# Editing a minibinder against a Stappiaceae protoglobin

The target was a protoglobin domain-containing protein from Stappiaceae, possibly a single domain of it.

Target sequence: MDFHHIQSSIAAQKIGLFEICAEDMLFARKAWRYIYPYSETALSDFYENDFVKKLTGQLPNYSKLILVGKQINYWNNIFSHGFDETYINDAIRIINVHQKLGISLSDYITSYAIMLQEFEDVLRNERANDLCLAENLSGLRKVFFVDISIVCSLYTDVKPRPL

Starting design: SDYLRSFGLSDEQFEELYDDLVEIRSFLFNDEFDDMSDEELEELYEAKVKAALERRGISGYKKQ

Folding the sequences together gives this model.
Amino acid sequence: MDFHHIQSSIAAQKIGLFEICAEDMLFARKAWRYIYPYSETALSDFYENDFVKKLTGQLPNYSKLILVGKQINYWNNIFSHGFDETYINDAIRIINVHQKLGISLSDYITSYAIMLQEFEDVLRNERANDLCLAENLSGLRKVFFVDISIVCSLYTDVKPRPL
Amino acid sequence: SDYLRSFGLSDEQFEELYDDLVEIRSFLFNDEFDDMSDEELEELYEAKVKAALERRGISGYKKQ
């Protein structure tokens, strides 16, 4: 079993463990469609967070505009297509960048928590009256934690740091 | 700042533009444009969004 086959198997395993069904993905997609018009502001706020700025300060050619755009594309792929081969390739590429910059897995996970809070705040502030708010939040969280869990698995299955 | 919100679009107008915006962002926010200045990229982004609005016949918006 090659490395890419193992990585795809890990994604499938995490989806099963989190009990993500088609209905969860429909609610998650609805949540993302609500977040999308506010996504530039939410992600701009994410990148202006003091903790996140310490991480991006390690980048040689920082552009918030580019990072926000690429981040929206990343999430849009997940909510549109699920955890497919494009997702795995993107996740590996992002992990390699973080490892090359010396960013710890712990700091990476902390960033996910900050971003999730920004997205949840959009739903609570702009869609408080949606009858399915709880289901939308639950779907969003499940997708986030599947992504986090896959990243954690990939981070530890690759050698700790290329030297 | 929120570039899309600056057009004054309603939620329904965002829904109509969703697929267009995905395509525009996929085109603009990739490695081919990493050398472009933020100002040039913003101008290109605004031009693409305006073209999509025109194609959809959406004319009641304001850029602020």
């Amino acid at each position: 079993m090659d490395f890419h086959h193992i990585q795809s198997s890990i994604a499938a395993q995490k989806i099963g463990l989190f009990e993500i069904c088609a209905e969860d993905m429909l609610f998650a997609r609805k949540a993302w469609r609500y977040i999308y018009p506010y996504s530039e502001t939410a992600l701009s706020d994410f990148y202006e967070n003091d903790f996140v700025k310490k991480l991006t300060g390690q980048l040689p050619n920082y552009s918030k505009l580019i990072l926000v755009g690429k981040q929206i594309n990343y999430w849009n792929n997940i909510f549109s297509h699920g955890f497919d081969e494009t997702y795995i390739n993107d996740a590996i590429r992002i992990i390699n960048v973080h490892q090359k910059l010396g960013i710890s897995l712990s700091d990476y996970i902390t960033s996910y928590a900050i971003m999730l809070q920004e997205f949840e705040d959009v739903l609570r502030n702009e869609r408080a009256n949606d009858l399915c708010l709880a289901e939308n939040l639950s779907g969003l969280r499940k997708v986030f934690f599947v992504d986090i869990s896959i990243v954690c698995s990939l981070y530890t299955d690759v050698k700790p740091r290329p030297l | 700042s929120d570039y899309l919100r600056s057009f004054g679009l309603s939620d329904e107008q965002f829904e109509e533009l969703y697929d267009d915006l995905v395509e525009i962002r996929s085109f603009l926010f990739n490695d081919e444009f990493d050398d472009m200045s933020d100002e040039e990229l913003e101008e290109l982004y605004e031009a693409k969004v305006k073209a999509a609005l025109e194609r959809r016949g959406i004319s009641g918006y304001k850029k602020q």

All structures and binding effects here came from computation, not measurement.

The 64-residue binder lay across a largely helical patch. Its N-terminus and first helix sat by target Y38, E40 and T41. Its second helix ran from target R127 and R33 past P37 and Y36 to N73, and the following loop and third helix met target L65, I66 and K70. Each candidate was made from the running best and compared with it. Edited positions always belong to the binder.

## Candidate 1: L4→F + E15→L

L4 made a backbone hydrogen bond to target E40, and E15 a salt bridge to target R33. The pair was evaluated for binding, and the predicted call was strongly unfavorable. No reliable pose emerged. Leucine cannot pair with arginine's charge, though the bulkier phenylalanine may also have mattered.

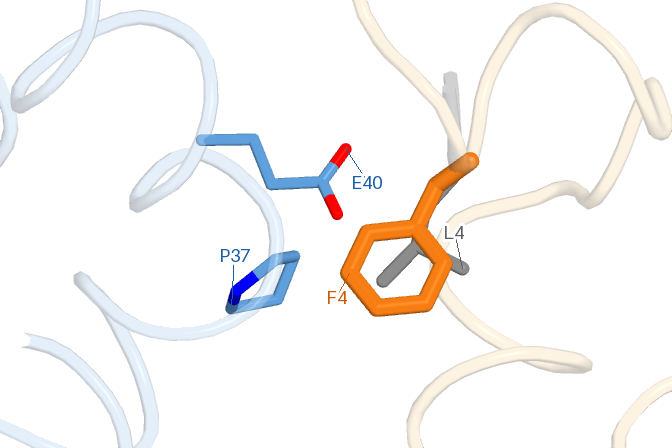
L4→F beside target P37 and E40, with the old side chain gray, the new one orange and target residues blue. Each close-up shows one of several predicted models, with close polar atoms joined by dashes; only those that persist from model to model count as bonds in the text.

## Candidate 2: L4→H + E15→D + Y18→M + D31→E

Besides positions 4 and 15, this changed Y18, which packed on target R33 and Y36 and hydrogen-bonded to N76, and D31, which paired with target K70. Predicted binding went down sharply. Both acids kept their charge, but without a dependable model the cause stayed unclear.

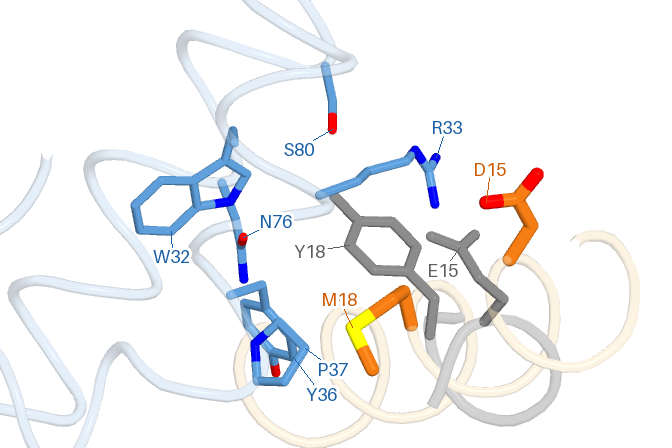
Y18→M and E15→D near target R33, Y36 and N76.

## Candidate 3: D11→H + Y18→D

D11 formed a salt bridge with target R127, while Y18 lay against target R33 and Y36. Incorporating these edits left predicted affinity about the same, and they were not kept.

The binder shifted: H11 found no stable partner, D18 touched target Y36, and E15 lost target R33. New contacts, including a salt bridge from D34 to target R93, may have compensated.

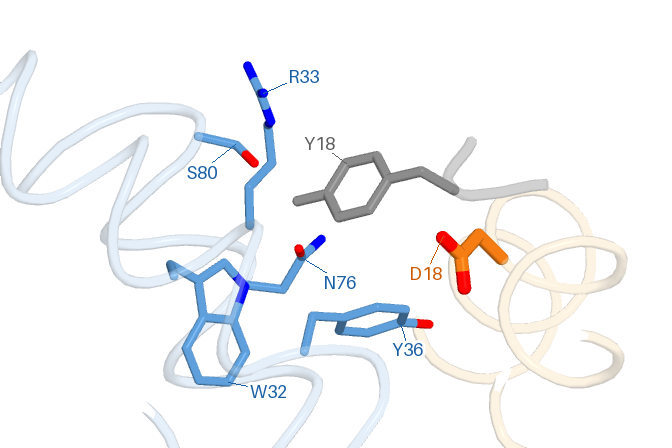
Y18→D near target R33, Y36 and N76.

## Candidate 4: F29→L + D34→S

F29 rested on target L65 and G69, with a backbone hydrogen bond to N73, and D34 paired with target K70. With both edits, the target was predicted to find an essentially unchanged partner, so the starting design stayed.

L29 packed on target G69, K70 and N73, while S34 made no lasting contact. Leucine probably supplied enough nonpolar surface, and D31 remained available to the target's lysine.

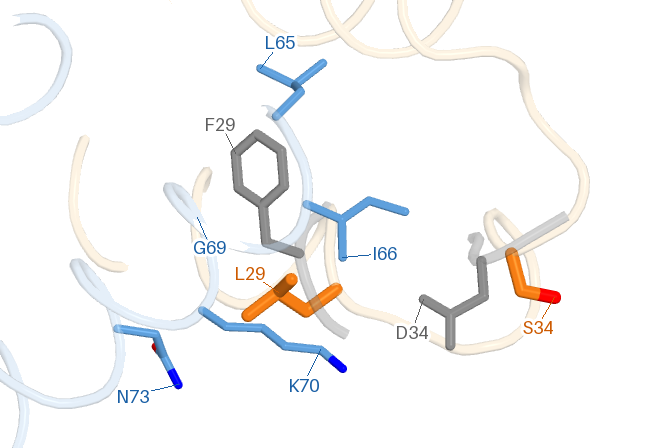
F29→L and D34→S near target L65, G69, K70 and N73.

## Candidate 5: L21→H

L21, in the second helix, packed against target Y36. The computed call on histidine was favorable, and this became the running best.

H21 kept the packing and added a hydrogen bond to that tyrosine, plausibly because a polar ring can engage both its ring and its hydroxyl. Elsewhere, R5 gained packing on target P37 and V22 on target Y36, while L4 and Y18 lost hydrogen bonds.

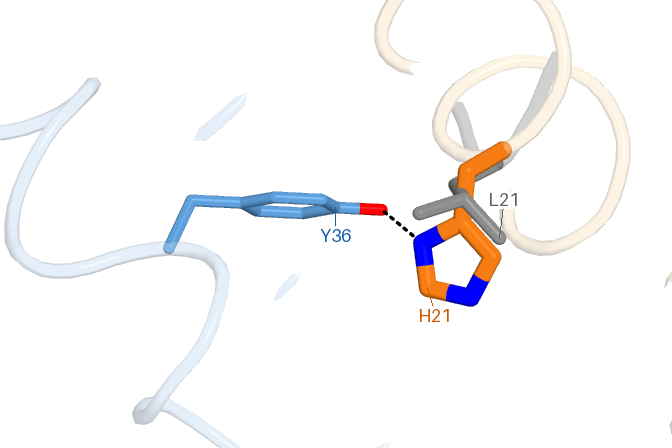
L21→H beside target Y36.

## Candidate 6: S1→A + R25→K + N30→D + Y45→I

S1 and N30 only grazed the target. R25 paired with target E40, hydrogen-bonded to Y36 and packed on I72, and Y45 also hydrogen-bonded to target E40. Modelled binding fell steeply, leaving no trustworthy pose. Altering two partners of the same glutamate was a possible cause.

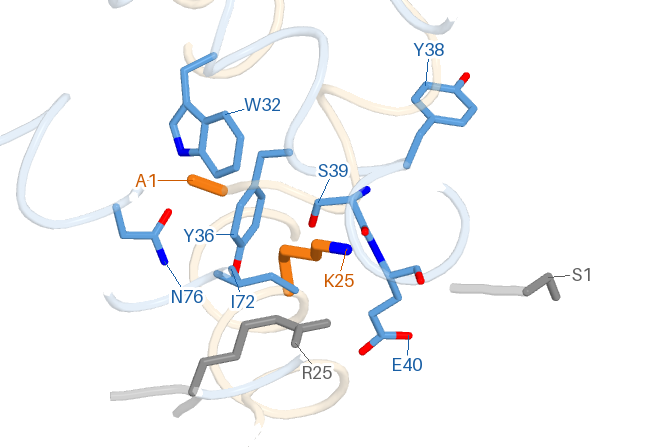
R25→K and S1→A, laid onto the earlier design's pose, near target Y36, E40 and I72.

## Candidate 7: F14→D + E15→D + F29→D + D38→L

F14 covered target P37, E15 paired with target R33, and F29 covered target L65 and G69. D38 hydrogen-bonded to target S63 and packed on L65. Incorporating the set greatly reduced predicted affinity, and the binder could not be placed reliably. Putting charges where two aromatic rings had met nonpolar surface probably contributed.

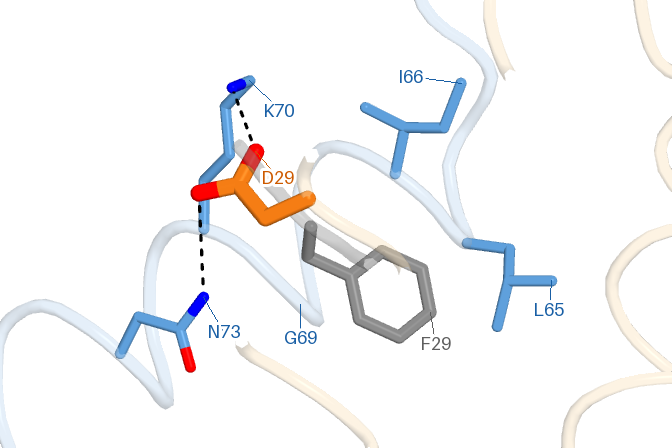
F29→D near target L65, G69 and N73.

## Candidate 8: D2→K + H21→F + F29→Y + N30→Q

D2 hydrogen-bonded to the target backbone from Y38 to T41. H21 engaged target Y36, F29 lay on target L65 and G69, and N30 brushed target K70. This was predicted to be a far looser partner, with no credible pose. Lysine cannot accept backbone hydrogen bonds as aspartate does, and phenylalanine lacks histidine's polar atoms, but neither edit was isolated.

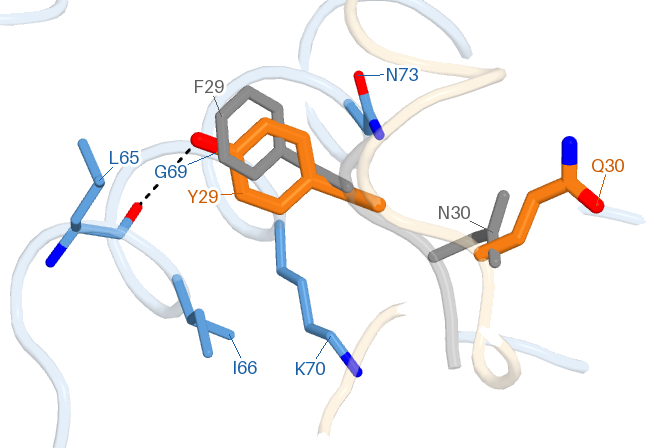
F29→Y and N30→Q near target L65, G69 and K70.

## Candidate 9: D2→N + H21→Y

These edits replaced the aspartate against the target's Y38–T41 backbone and the histidine against target Y36. The predicted call was unfavorable, and the pose was uncertain. Tyrosine may have been too large for position 21, although asparagine could share the blame.

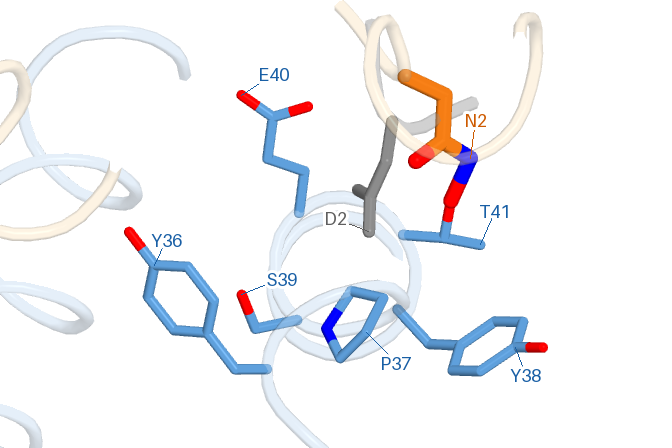
D2→N beside target Y38, S39, E40 and T41.

## Candidate 10: E15→D + S26→K

E15 paired with target R33, and S26 scarcely reached target N73. Predicted binding went up greatly, and both edits were carried forward.

D15 kept the salt bridge, and K26 still only skimmed the target, so the contacts did not explain the gain or assign it to either edit. E15→D had also appeared in candidates 2 and 7, showing how little a combined result says about one member.

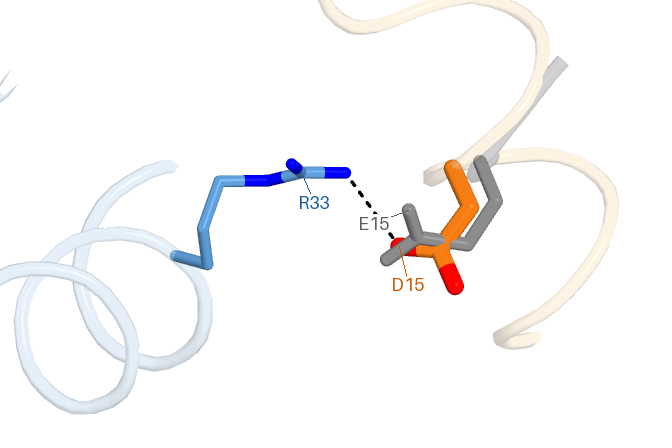
E15→D beside target R33.

## Candidate 11: D15→K + Y18→L + F29→Y + E42→D

D15 and Y18 both met target R33, F29 packed on target L65, G69 and K70, and E42 lay at the fringe of target L65. Incorporating these edits cut predicted affinity heavily and gave no reliable pose. Lysine facing the target's arginine could have turned attraction into repulsion.

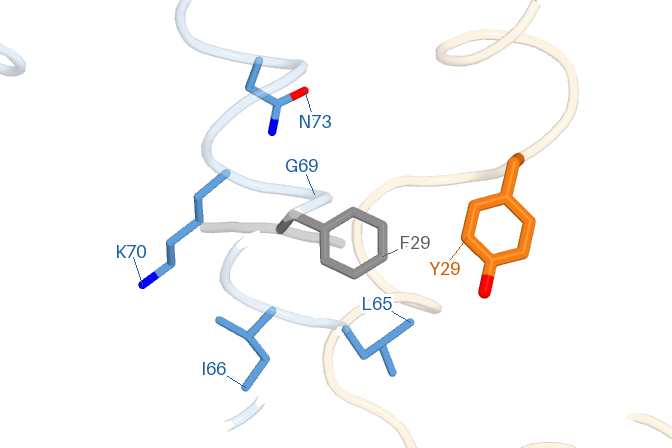
F29→Y, laid onto the earlier design's pose, near target L65, G69 and K70.

## Candidate 12: D15→E + Y18→E + F29→R + D31→E

Positions 15, 18 and 29 changed again, along with D31, a salt-bridge partner of target K70. The target was expected to find this a much looser partner, and the modelled placement was doubtful. Arginine at 29 would put a positive charge near that lysine, one of several possible liabilities.

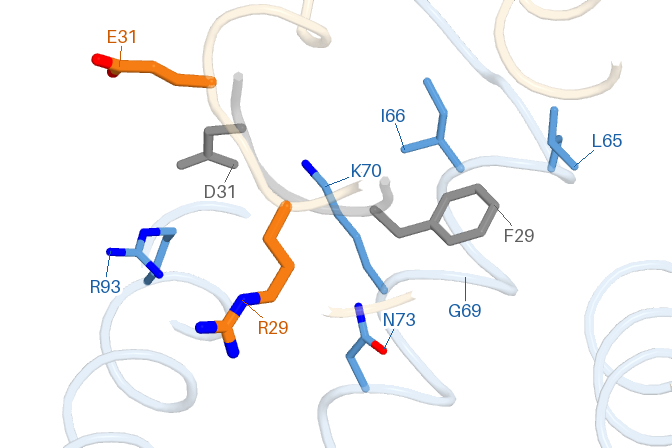
F29→R and D31→E, laid onto the earlier design's pose, near target L65, K70 and R93.

## Candidate 13: D11→Q + F14→M + R25→H + E42→D

D11 paired with target R127, F14 covered target P37, R25 spanned target Y36, E40 and I72, and E42 grazed target L65. The computed call was strongly unfavorable.

Q11 lost its partner, M14 still touched the proline, and D42 stayed peripheral. H25 hydrogen-bonded to target E40 and packed on I72, but lost the salt bridge and Y36. D2 also shed contacts. The losses probably added up.

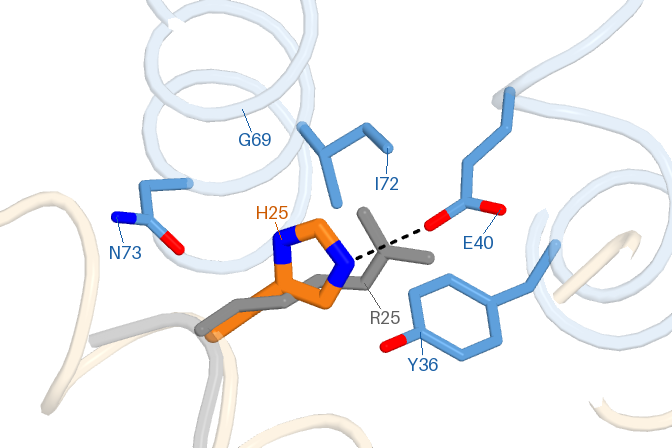
R25→H among target Y36, E40, I72 and N73.

## Candidate 14: D2→S + F7→L + R25→Y + E42→L

D2 held the target backbone but sat near the like charge of target E40, with which R25 paired. F7 had no stable target contact, and E42 very little. Predicted binding went up, and all four edits entered the running best.

S2 and Y25 both hydrogen-bonded to target E40, and Y25 packed on target E40, G69 and I72. L7 and L42 stayed largely uninvolved, while L4 gained contacts with target P37 and E40. Relieved repulsion and aromatic packing may have outweighed the lost salt bridge, though no edit was tested alone.

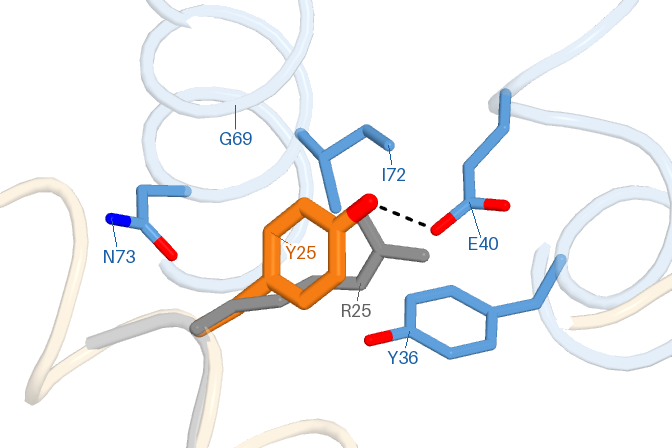
R25→Y among target Y36, E40, G69 and I72.

## Candidate 15: D38→L

D38, in the third helix, hydrogen-bonded to target S63 and packed on L65. Incorporating leucine sharply reduced predicted affinity.

L38 still packed on target L65, a contact L42 gained and L41 lost, but the hydrogen bond vanished. That polar link probably helped position the helix.

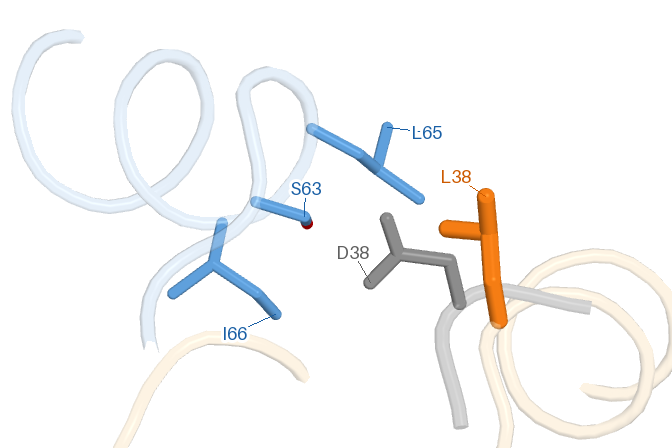
D38→L beside target S63, L65 and I66.

## Candidate 16: Y45→K

Y45, further along that helix, hydrogen-bonded to target E40. With lysine there, the binder was predicted to be a looser partner.

K45 formed a salt bridge with the glutamate, while L4 lost its backbone bond to it. A flexible charged side chain, costly to strip of water, may have suited this site less than tyrosine's hydroxyl.

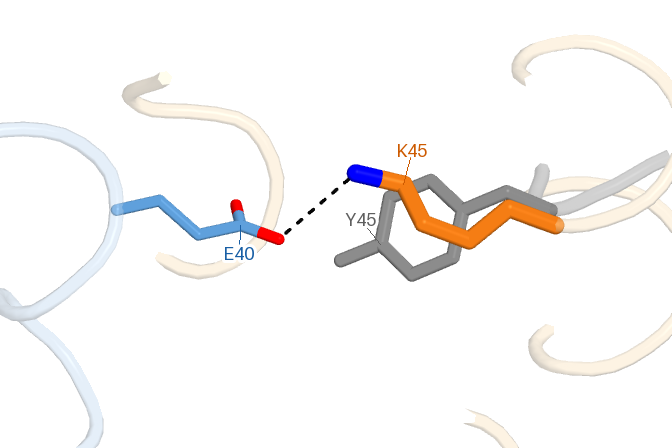
Y45→K beside target E40.

## Candidate 17: R5→K + F14→I + Y25→F + D34→N

R5 packed on target P37 and Y38, and F14 on target P37. Y25 hydrogen-bonded to target E40, and D34 paired with target K70. The predicted call was strongly unfavorable.

F25 kept its packing but lacked the hydroxyl. K5 lost the proline, I14 retained it, and N34 held the lysine by a hydrogen bond only. L4 and D11 also lost contacts, so the cost may have been shared.

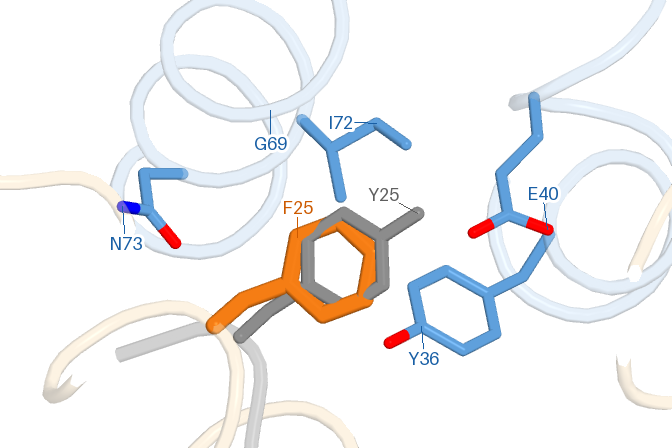
Y25→F among target E40, G69 and I72.

## Candidate 18: R5→N

R5, in the first helix, lay across target P37 and Y38. With asparagine, predicted binding went down.

N5 kept target Y38 and gained a hydrogen bond to T41, but lost P37, as lysine had. Arginine's long, flat-ended side chain probably covered this surface better.

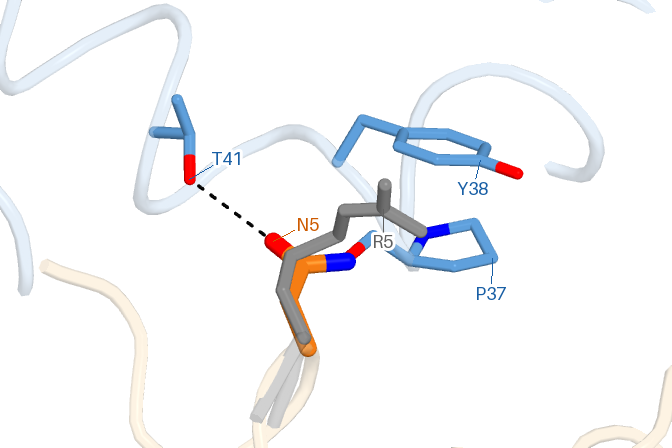
R5→N near target P37, Y38 and T41.

## What this target wants from a binder

The overall best was candidate 14, combining L21→H, E15→D + S26→K, and D2→S + F7→L + R25→Y + E42→L. Its predicted binding far exceeded the starting design's, and its interface was modelled with confidence.

Final design: SSYLRSLGLSDEQFDELYDDHVEIYKFLFNDEFDDMSDEELLELYEAKVKAALERRGISGYKKQ

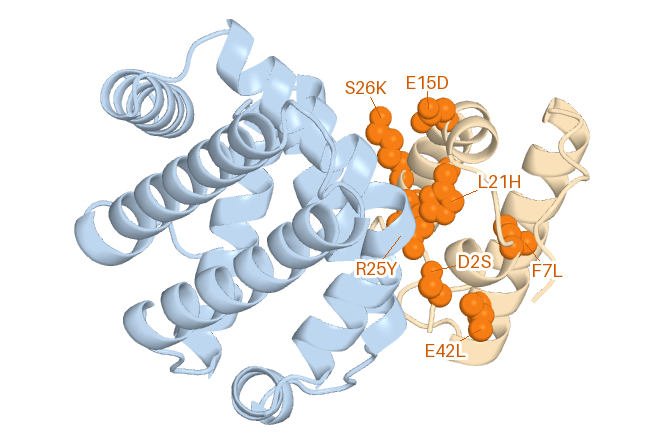
The final complex, with the target pale blue, the binder pale orange and side chains differing from the start as orange spheres.

Single edits gave the clearest guidance. The predictions favored histidine at 21 to pack on and hydrogen-bond to target Y36, aspartate at 38 for target S63, arginine at 5 across target P37 and Y38, and tyrosine at 45 for target E40.

Combined edits suggested, less firmly, further hydroxyls around target E40 from S2 and Y25, an acid at 15 facing target R33, and nonpolar side chains at 14 on target P37 and at 29 near target G69. The salt bridges from D11 and D34, and the ring of Y18, appeared replaceable in the starting design.

The predictions argued against leucine at 38, lysine at 45 and asparagine at 5, and more tentatively against a charge at 29 or a positive residue facing target R33. A new salt bridge or hydrogen bond was not enough when it displaced a contact that already suited the site.